# A nanobody against a Legionella cupin domain

A phenylalanine on one strand of the target, a cupin domain from Legionella, presents its ring to the starting nanobody, and all three CDR loops touch it. Every structure and binding effect here is computed, not observed.

Target: MSYALNPKVSLKKVEKISNELKVYPIDFTKHVPFAATFFHLQPGGKTPLDFHIEKECWMVLQGSGILIYEGSFYHLVRQNIFYFDSYKKHQLVNNSQEVLIVCSWYWQEP

Starting binder: DVQLVESGGGLVQPGGSLRLSCAASGDISSFDVLGWYRQAPGKQRELVATIFSGGSTSYADSVKGRFTISRDNAKNTVYLQMNSLRPEDTAVYYCNALDLAGDERVNQYWGQGTLVTVSS

Modelled complex:
Amino acid sequence: MSYALNPKVSLKKVEKISNELKVYPIDFTKHVPFAATFFHLQPGGKTPLDFHIEKECWMVLQGSGILIYEGSFYHLVRQNIFYFDSYKKHQLVNNSQEVLIVCSWYWQEP
Amino acid sequence: DVQLVESGGGLVQPGGSLRLSCAASGDISSFDVLGWYRQAPGKQRELVATIFSGGSTSYADSVKGRFTISRDNAKNTVYLQMNSLRPEDTAVYYCNALDLAGDERVNQYWGQGTLVTVSS
């Protein structure tokens, strides 16, 4: 009952991936067909090179950087949205002086 | 430690051309990303052009078709050819290099800039 009355979702405990990268998982209380996080990448930091079965989108909330996607480079800025198909390699570099904040959501096809 | 020194700036009339050079003290073939940024008075520094280690290039929309980034690895030099210059291109132009080899951090280097003034 209380779940239906409050549309605000919570963050789960922060996961420190490295000194440069923190991930804040979003708690949707198990009723959505995807998972989502905010992640914070410090100035000068980079994420690990990643690829996985889940399809994934990124939306840039703050800052700027360089996306490396399947060996190609793309600049990203606030409000840019990127889609990564299953198993496509992706990595983010923060070459700016601001914290780079990205909302990520990812899912598997039924 | 790598040093980057820009040159080639100056005063030019609208419609004119300039070629900027960025001389590096180290081997530029070792950098993953080389680029040019600019900062106009009262504005934030903005990306102009990038050349990646694989040879691909990227440009800001405002300069596409007018500016060309290139490099000469033998001379450790990055170039920006600027054609059809407009008053809006007036800025200090900075060379930038990124080395992505680190585990969690990039190594980034900036030049001190060269002034380009486009005025009649």
């Amino acid at each position: 009952m209380s779940y239906a009355l409050n549309p605000k979702v919570s963050l789960k405990k922060v996961e420190k991936i490295s000194n440069e990268l923190k991930v804040y998982p979003i708690d949707f209380t198990k009723h959505v067909p995807f998972a989502a996080t905010f992640f914070h990448l410090q100035p000068g930091g980079k994420t690990p090179l990643d690829f996985h079965i889940e399809k994934e989108c990124w939306m840039v909330l703050q800052g700027s950087g360089i996306l490396i996607y399947e060996g190609s480079f793309y600049h990203l800025v606030r409000q840019n949205i990127f889609y990564f198909d299953s198993y496509k390699k992706h990595q983010l570099v923060n070459n700016s002086q601001e914290v780079l904040i990205v909302c990520s959501w990812y899912w598997q096809e039924p | 430690d790598v040093q980057l020194v820009e040159s080639g700036g100056g005063l030019v009339q609208p419609g004119g051309s300039l070629r900027l050079s960025c001389a590096a003290s180290g081997d530029i073939s070792s950098f993953d990303v080389l680029g040019w940024y600019r900062q106009a008075p009262g504005k934030q520094r903005e990306l102009v052009a990038t050349i990646f280690s694989g040879g691909s290039t990227s440009y800001a929309d405002s300069v596409k078709g007018r500016f060309t980034i290139s490099r000469d690895n033998a001379k450790n030099t990055v170039y920006l050819q600027m054609n059809s210059l407009r008053p809006e291109d007036t800025a200090v132009y900075y060379c930038n290099a990124l080395d992505l080899a680190g585990d969690e951090r990039v190594n980034q280097y900036w030049g001190q800039g060269t002034l380009v003034t486009v005025s009649s």

Numbering runs sequentially along each chain, with no antibody scheme. Swaps are always in the binder.

## CDR3 and the contacts around Phe73

The first mutant is L98N+R105W. In CDR3, Leu98 rests on target Asn95, while Arg105 forms a salt bridge with target Glu20 and hydrogen-bonds to the Pro43 backbone. What the pair is predicted to do to binding is weaken it. No reliable pose emerges, perhaps because tryptophan cannot replace the charge pairing.

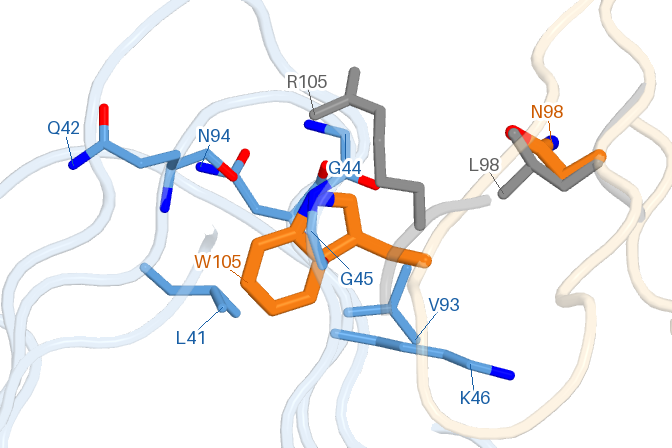
R105W+L98N laid onto the earlier pose near target Gly44, Lys46 and Val93, with old side chains gray, new ones orange and target residues blue. Here and below, any dashes link polar atoms that lie close in one sampled model; the description keeps to bonds found in a majority of the models.

L100F+R105Y changes the same arginine along with Leu100, which lies against target Phe73 and Val93 and bonds to Lys46 through its backbone. The expected effect on affinity is detrimental. The pose is uncertain; the lost charge or a crowding ring at 100 could be responsible.

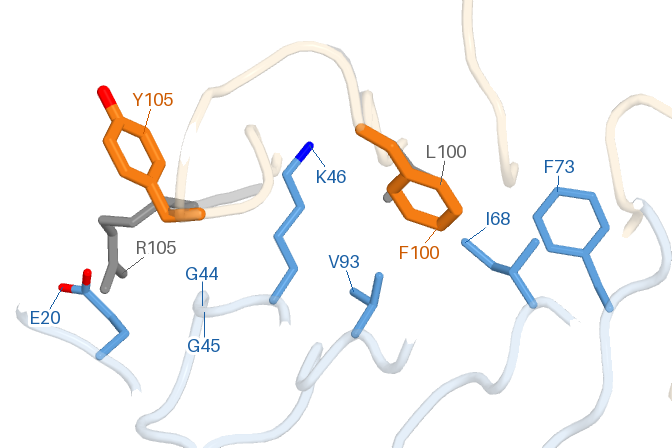
L100F+R105Y near target Glu20, Lys46, Phe73 and Val93.

F52K+L98V+L100Y alters both of those leucines and CDR2's Phe52, another partner of target Phe73. It is likely detrimental to predicted binding relative to the starting design. The model cannot place it convincingly, and lysine may suit this nonpolar patch poorly.

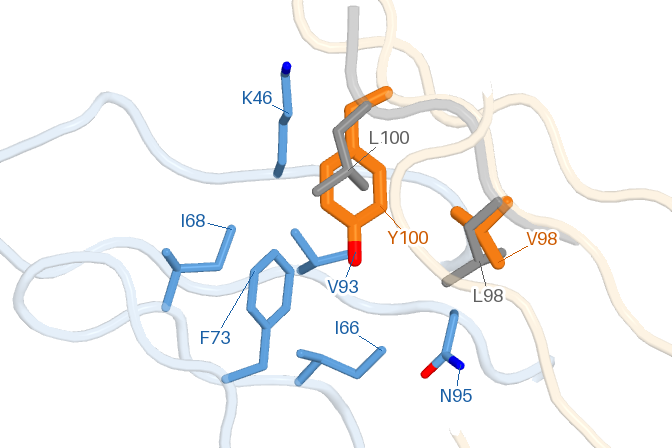
L100Y+L98V laid onto the earlier pose near target Ile66, Phe73 and Asn95.

V33Y+T50H+L100A replaces CDR1's Val33, which touches target Ile66 and Phe73, CDR2's Thr50, which hydrogen-bonds to target His75, and Leu100. In prediction it seems to hurt binding. No dependable pose results, possibly because two new rings crowd the strands while alanine leaves a gap.

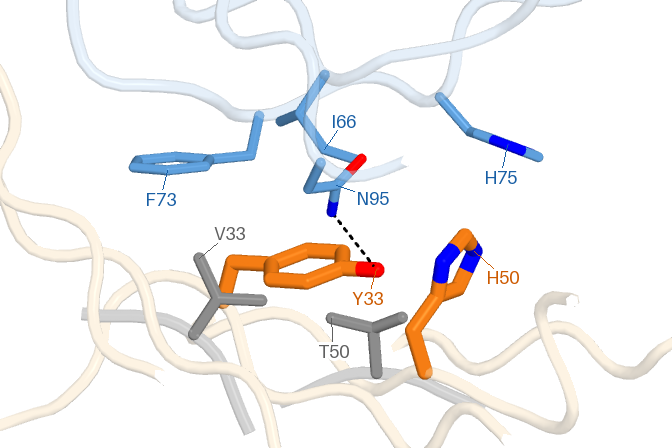
V33Y+T50H near target Ile66, Phe73 and His75.

V33M+G102W lengthens that valine and adds bulk at Gly102, whose backbone bonds to target Lys46. Modelled binding weakens. With the pose unresolved, crowding at either position is only a guess.

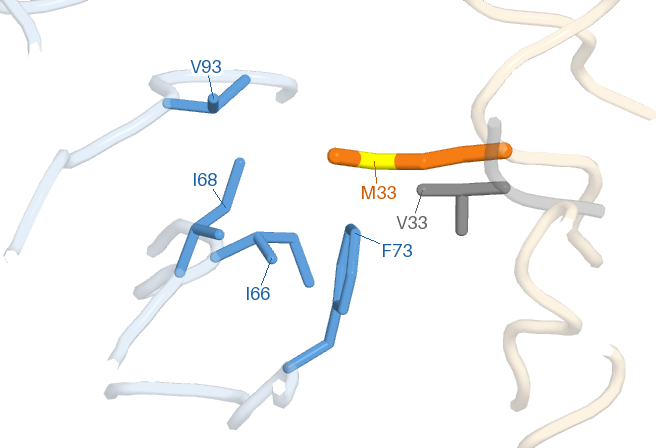
V33M near target Ile66, Ile68, Phe73 and Val93.

T50I+L98Y changes the binder's partners for target His75 and Asn95. The computed effect on affinity is unfavorable. There is no trustworthy pose, but isoleucine lacks threonine's hydrogen-bonding hydroxyl, which may matter.

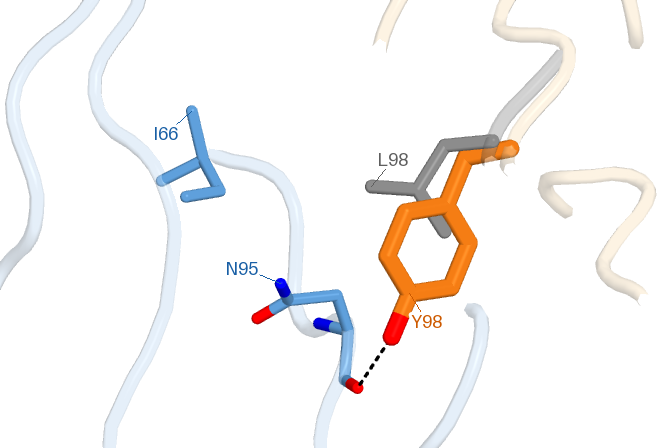
L98Y near target Ile66 and Asn95.

## CDR3 along Gly44 and Lys46

F52W+L98Y+V106W enlarges Phe52, Leu98 and Val106. The valine pairs its backbone with target Gly44 and nestles against Lys46 and Val93. This mutant is predicted to bind less well than the start. Its placement is unclear, and three larger side chains may be more than the interface can hold.

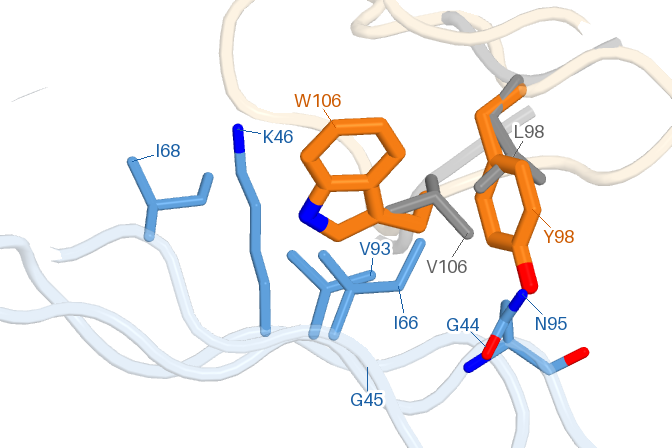
V106W+L98Y laid onto the earlier pose near target Gly44, Lys46 and Asn95.

D103Y+E104Q+V106T changes that valine and two acids. Binder Asp103 grazes target Lys46, while binder Glu104 pairs backbones with Lys46, touches target Ser18 and sits near the like-charged Glu20. The set seems to hurt predicted binding. Removing the possible repulsion is evidently not enough in this combination, and no firm pose shows why.

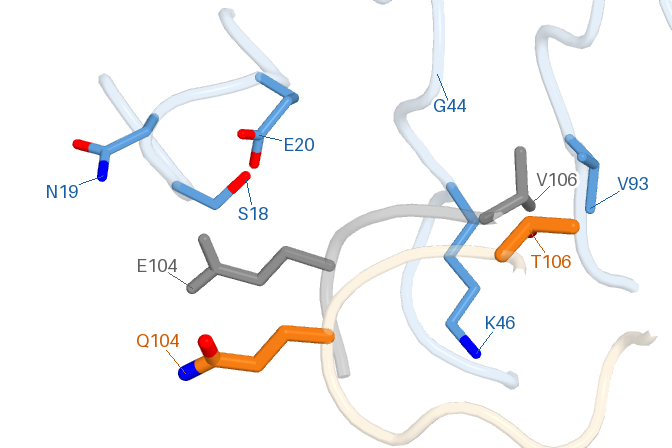
V106T+E104Q near target Ser18, Glu20, Gly44 and Lys46.

G102L+E104D+V106L alters three residues whose backbones bond to target Lys46 or Gly44. The prediction is weaker binding. No pose is credible; the swaps may together disturb the loop shape that aligns those bonds.

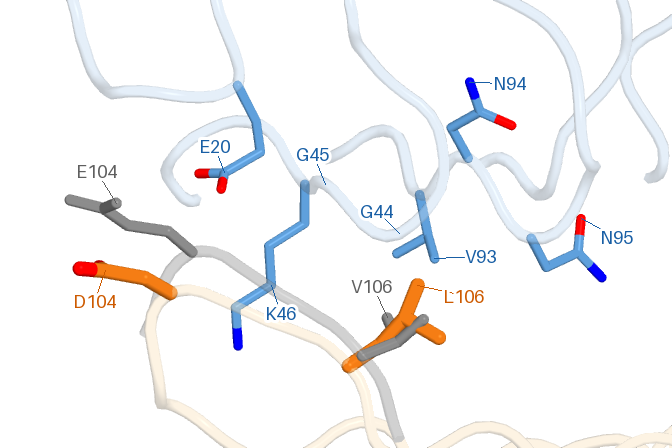
V106L+E104D near target Glu20, Gly44, Lys46 and Val93.

V33A+A101D+D103E trims Val33 where it meets target Ile66 and Phe73, and changes two residues that only brush target Lys46. No effect on affinity is expected. Ala33 makes no lasting contact, binder Leu98 leaves target Asn95, and both acids remain peripheral. Those lost contacts appear dispensable here, but the mutant is not kept.

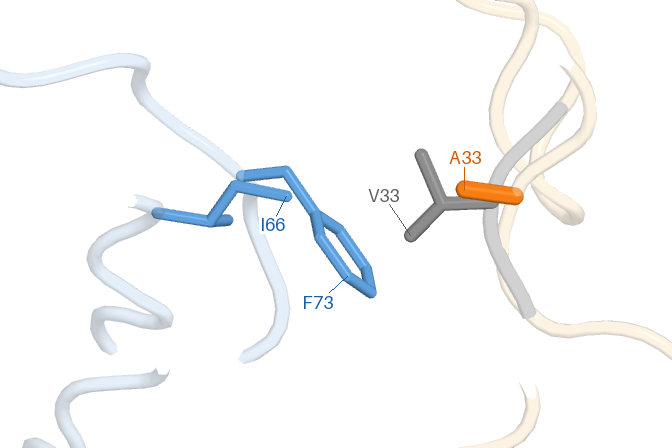
V33A near target Ile66 and Phe73.

L100V+G102D shortens the leucine on target Phe73 and Val93 and puts an acid in place of the glycine bonded to Lys46. It is expected to be detrimental to binding relative to the start, still the best design so far. The pose is indeterminate, though valine's shorter reach is a plausible cause.

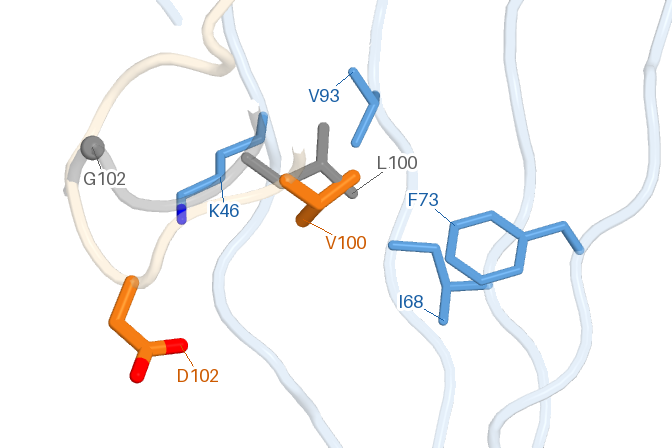
L100V+G102D near target Lys46, Ile68, Phe73 and Val93.

## CDR1, CDR2 and the His75 strand

D32M+S58F replaces two small polar residues: CDR1's Asp32 skims target Phe73, and CDR2's Ser58 skims target His75. In the model it seems to help binding greatly. Met32 now lies on Phe73, and both Phe58 and binder Phe52 press on His75. Covering these rings with larger nonpolar side chains probably explains the gain, though the two swaps cannot be separated. Both carry forward.

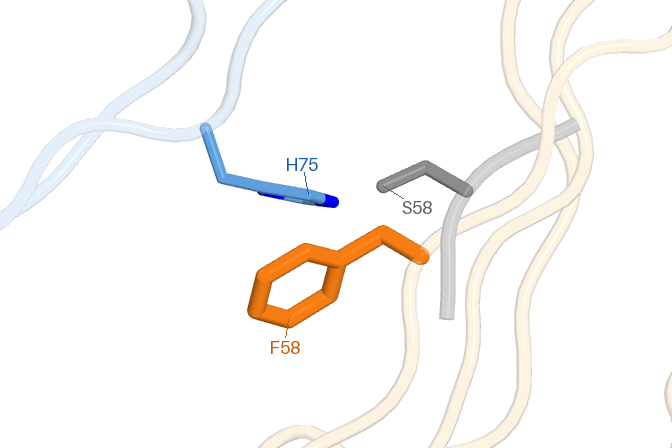
S58F beside target His75.

F52L+V106T changes Phe52, now on target Phe73 and His75, and Val106, on target Gly44, Lys46 and Val93. Together they are predicted to strengthen binding. The pose shifts: Leu52 spans target Phe73, Tyr74 and His75, while Thr106 loses the Gly44 bond and keeps only glancing contacts. Binder Phe31 reaches Phe73 as Met32 and Val33 leave it. In the framework, Gln44 meets target Gln97, and Tyr37 now bonds to the backbone of target Asn95.

The gain may come from this reseating as a whole, especially since V106T also appeared in an earlier mutant predicted to be weaker. This becomes the best design so far.

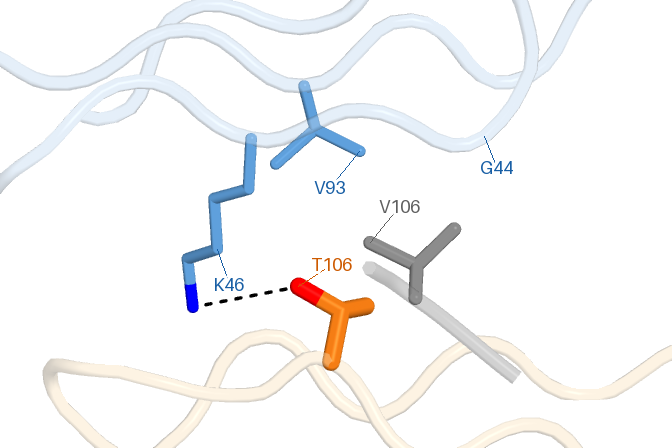
V106T near target Gly44, Lys46 and Val93.

F58M+L100N replaces Phe58, which in this pose covers target Ser64, His75 and Val77, and Leu100, which sits on target Ile68 and Phe73. The expected effect on affinity is strongly detrimental. The binder moves again, Met58 misses Ser64, and framework contacts with target Gln97 vanish. Asn100 hydrogen-bonds to target Lys46 and Gln91, and binder Met32 and Ser53 find Phe73, but these apparently do not repay the lost packing.

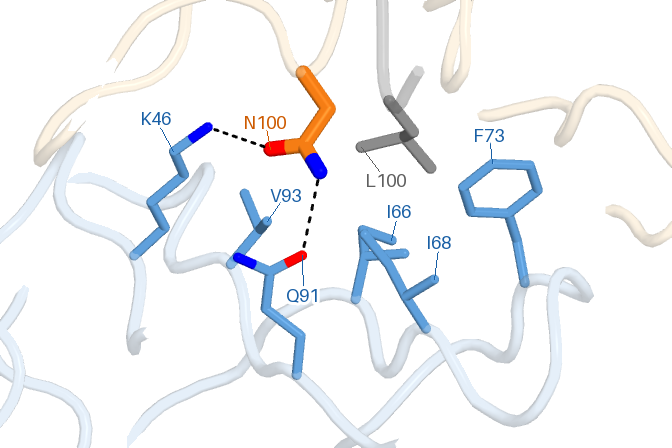
L100N among target Lys46, Ile68, Phe73 and Gln91.

## The edges of the interface

F31L+G102D+N107T changes Phe31 on target Phe73, Gly102 with its backbone bond to target Lys46, and Asn107, which has no consistent partner. It is likely beneficial for computed binding relative to the best design so far. Leu31 stays on Phe73, binder Val33 returns to it, Asp102 keeps the backbone bond, and Thr107 remains free.

A smaller residue at 31 may let CDR1 settle, but the contacts explain little, and Asp102 shows no salt bridge. G102D fared poorly alongside L100V, so its partner swap or the earlier pose may have been the problem. All three swaps are kept.

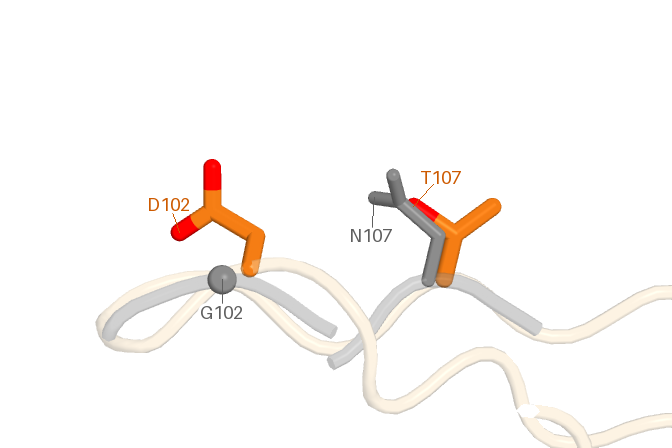
G102D+N107T, with no target residue close enough to be drawn.

S30R+R105P+Q108M replaces Ser30, which grazes target Phe73, Arg105, now bonded through its backbone to target Lys46, and Gln108, now without a stable contact. It seems to hurt modelled binding badly. Arg30 finds no partner and Pro105 loses the bond. Binder Leu31 and Val33 leave Phe73, and binder Asp103 loses its bond to target Gln91. Met108 on target Asn95 and Met32 on Phe73 do not compensate. Proline, rigid and lacking an amide hydrogen, may distort CDR3, though it is not tested alone.

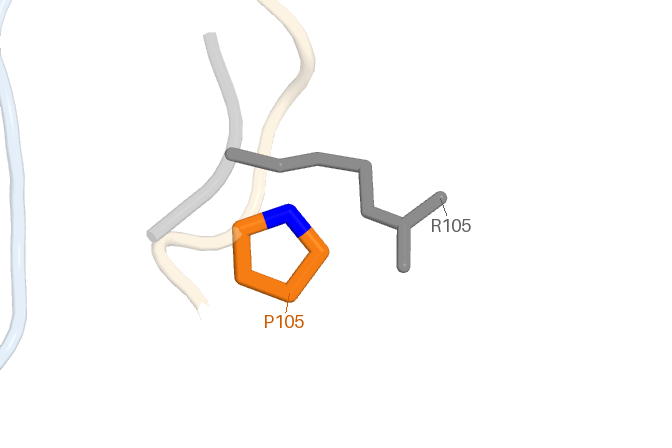
R105P with the old binder laid onto the new pose and no target residue close enough to be drawn.

S56T+T57N+L100V changes Ser56, hydrogen-bonded to target His75, Thr57, at the fringe of that histidine, and Leu100, on target Ile68, Phe73 and Val93. Predicted binding weakens sharply. Thr56 and binder Phe58 bond to His75 through their backbones, and Asn57 stays marginal. Val100 no longer reaches Val93, and the Leu31 contact with target Phe73, the Asp102 bond to target Lys46 and a framework contact with target Gln97 all go. Valine may be too short to anchor CDR3, although the CDR2 swaps could contribute.

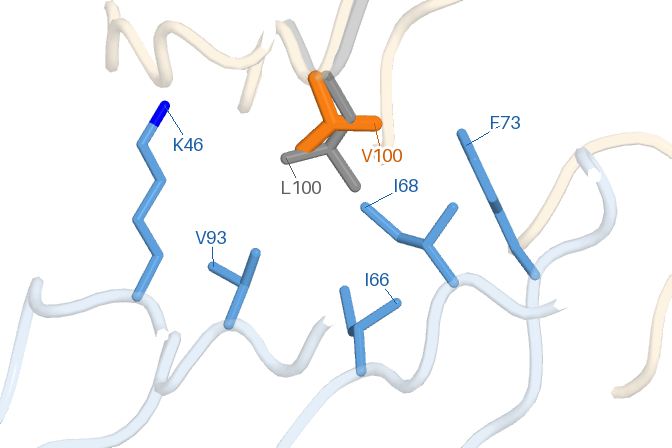
L100V among target Lys46, Ile68, Phe73 and Val93.

## What this target wants

The best design overall carries F31L+D32M+F52L+S58F+G102D+V106T+N107T. It is predicted to bind far better than the start, with a confidently modelled interface.

Final binder: DVQLVESGGGLVQPGGSLRLSCAASGDISSLMVLGWYRQAPGKQRELVATILSGGSTFYADSVKGRFTISRDNAKNTVYLQMNSLRPEDTAVYYCNALDLADDERTTQYWGQGTLVTVSS

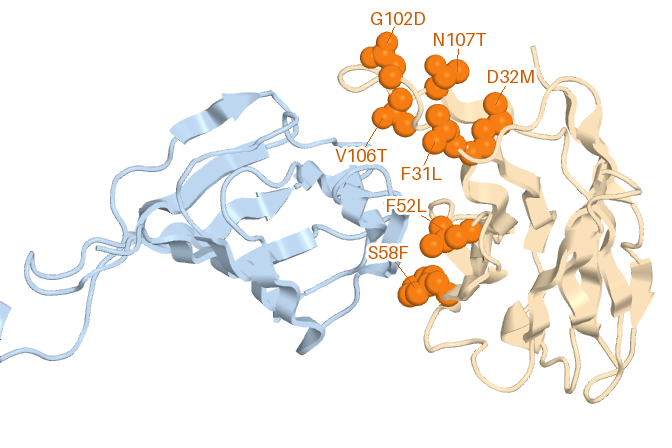
The whole final complex, with the target pale blue, the binder pale orange and side chains that differ from the start as orange spheres.

The predictions favor medium-sized aliphatic side chains around target Phe73, supplied by binder Leu31, Val33, Leu52 and Leu100. Leu100 also spans target Ile68 and Val93, and every mutant replacing it fares worse, though always with other swaps present.

At target His75, they favor an aromatic ring at binder position 58, reaching target Ser64 and Val77, with small hydrogen-bonding residues at 50 and 56. CDR3 holds target Lys46 and Gln91 through backbone bonds from positions 102, 103 and 105, so loop shape probably matters more than charge. Framework Tyr37, Gln44, Glu46 and Leu47 complete the interface along target Asn95 to Gln97.

The same predictions argue against trading nonpolar packing for polar contacts, adding bulk at binder positions 33, 50 or 98, and placing proline at 105. Each caution rests on combined swaps.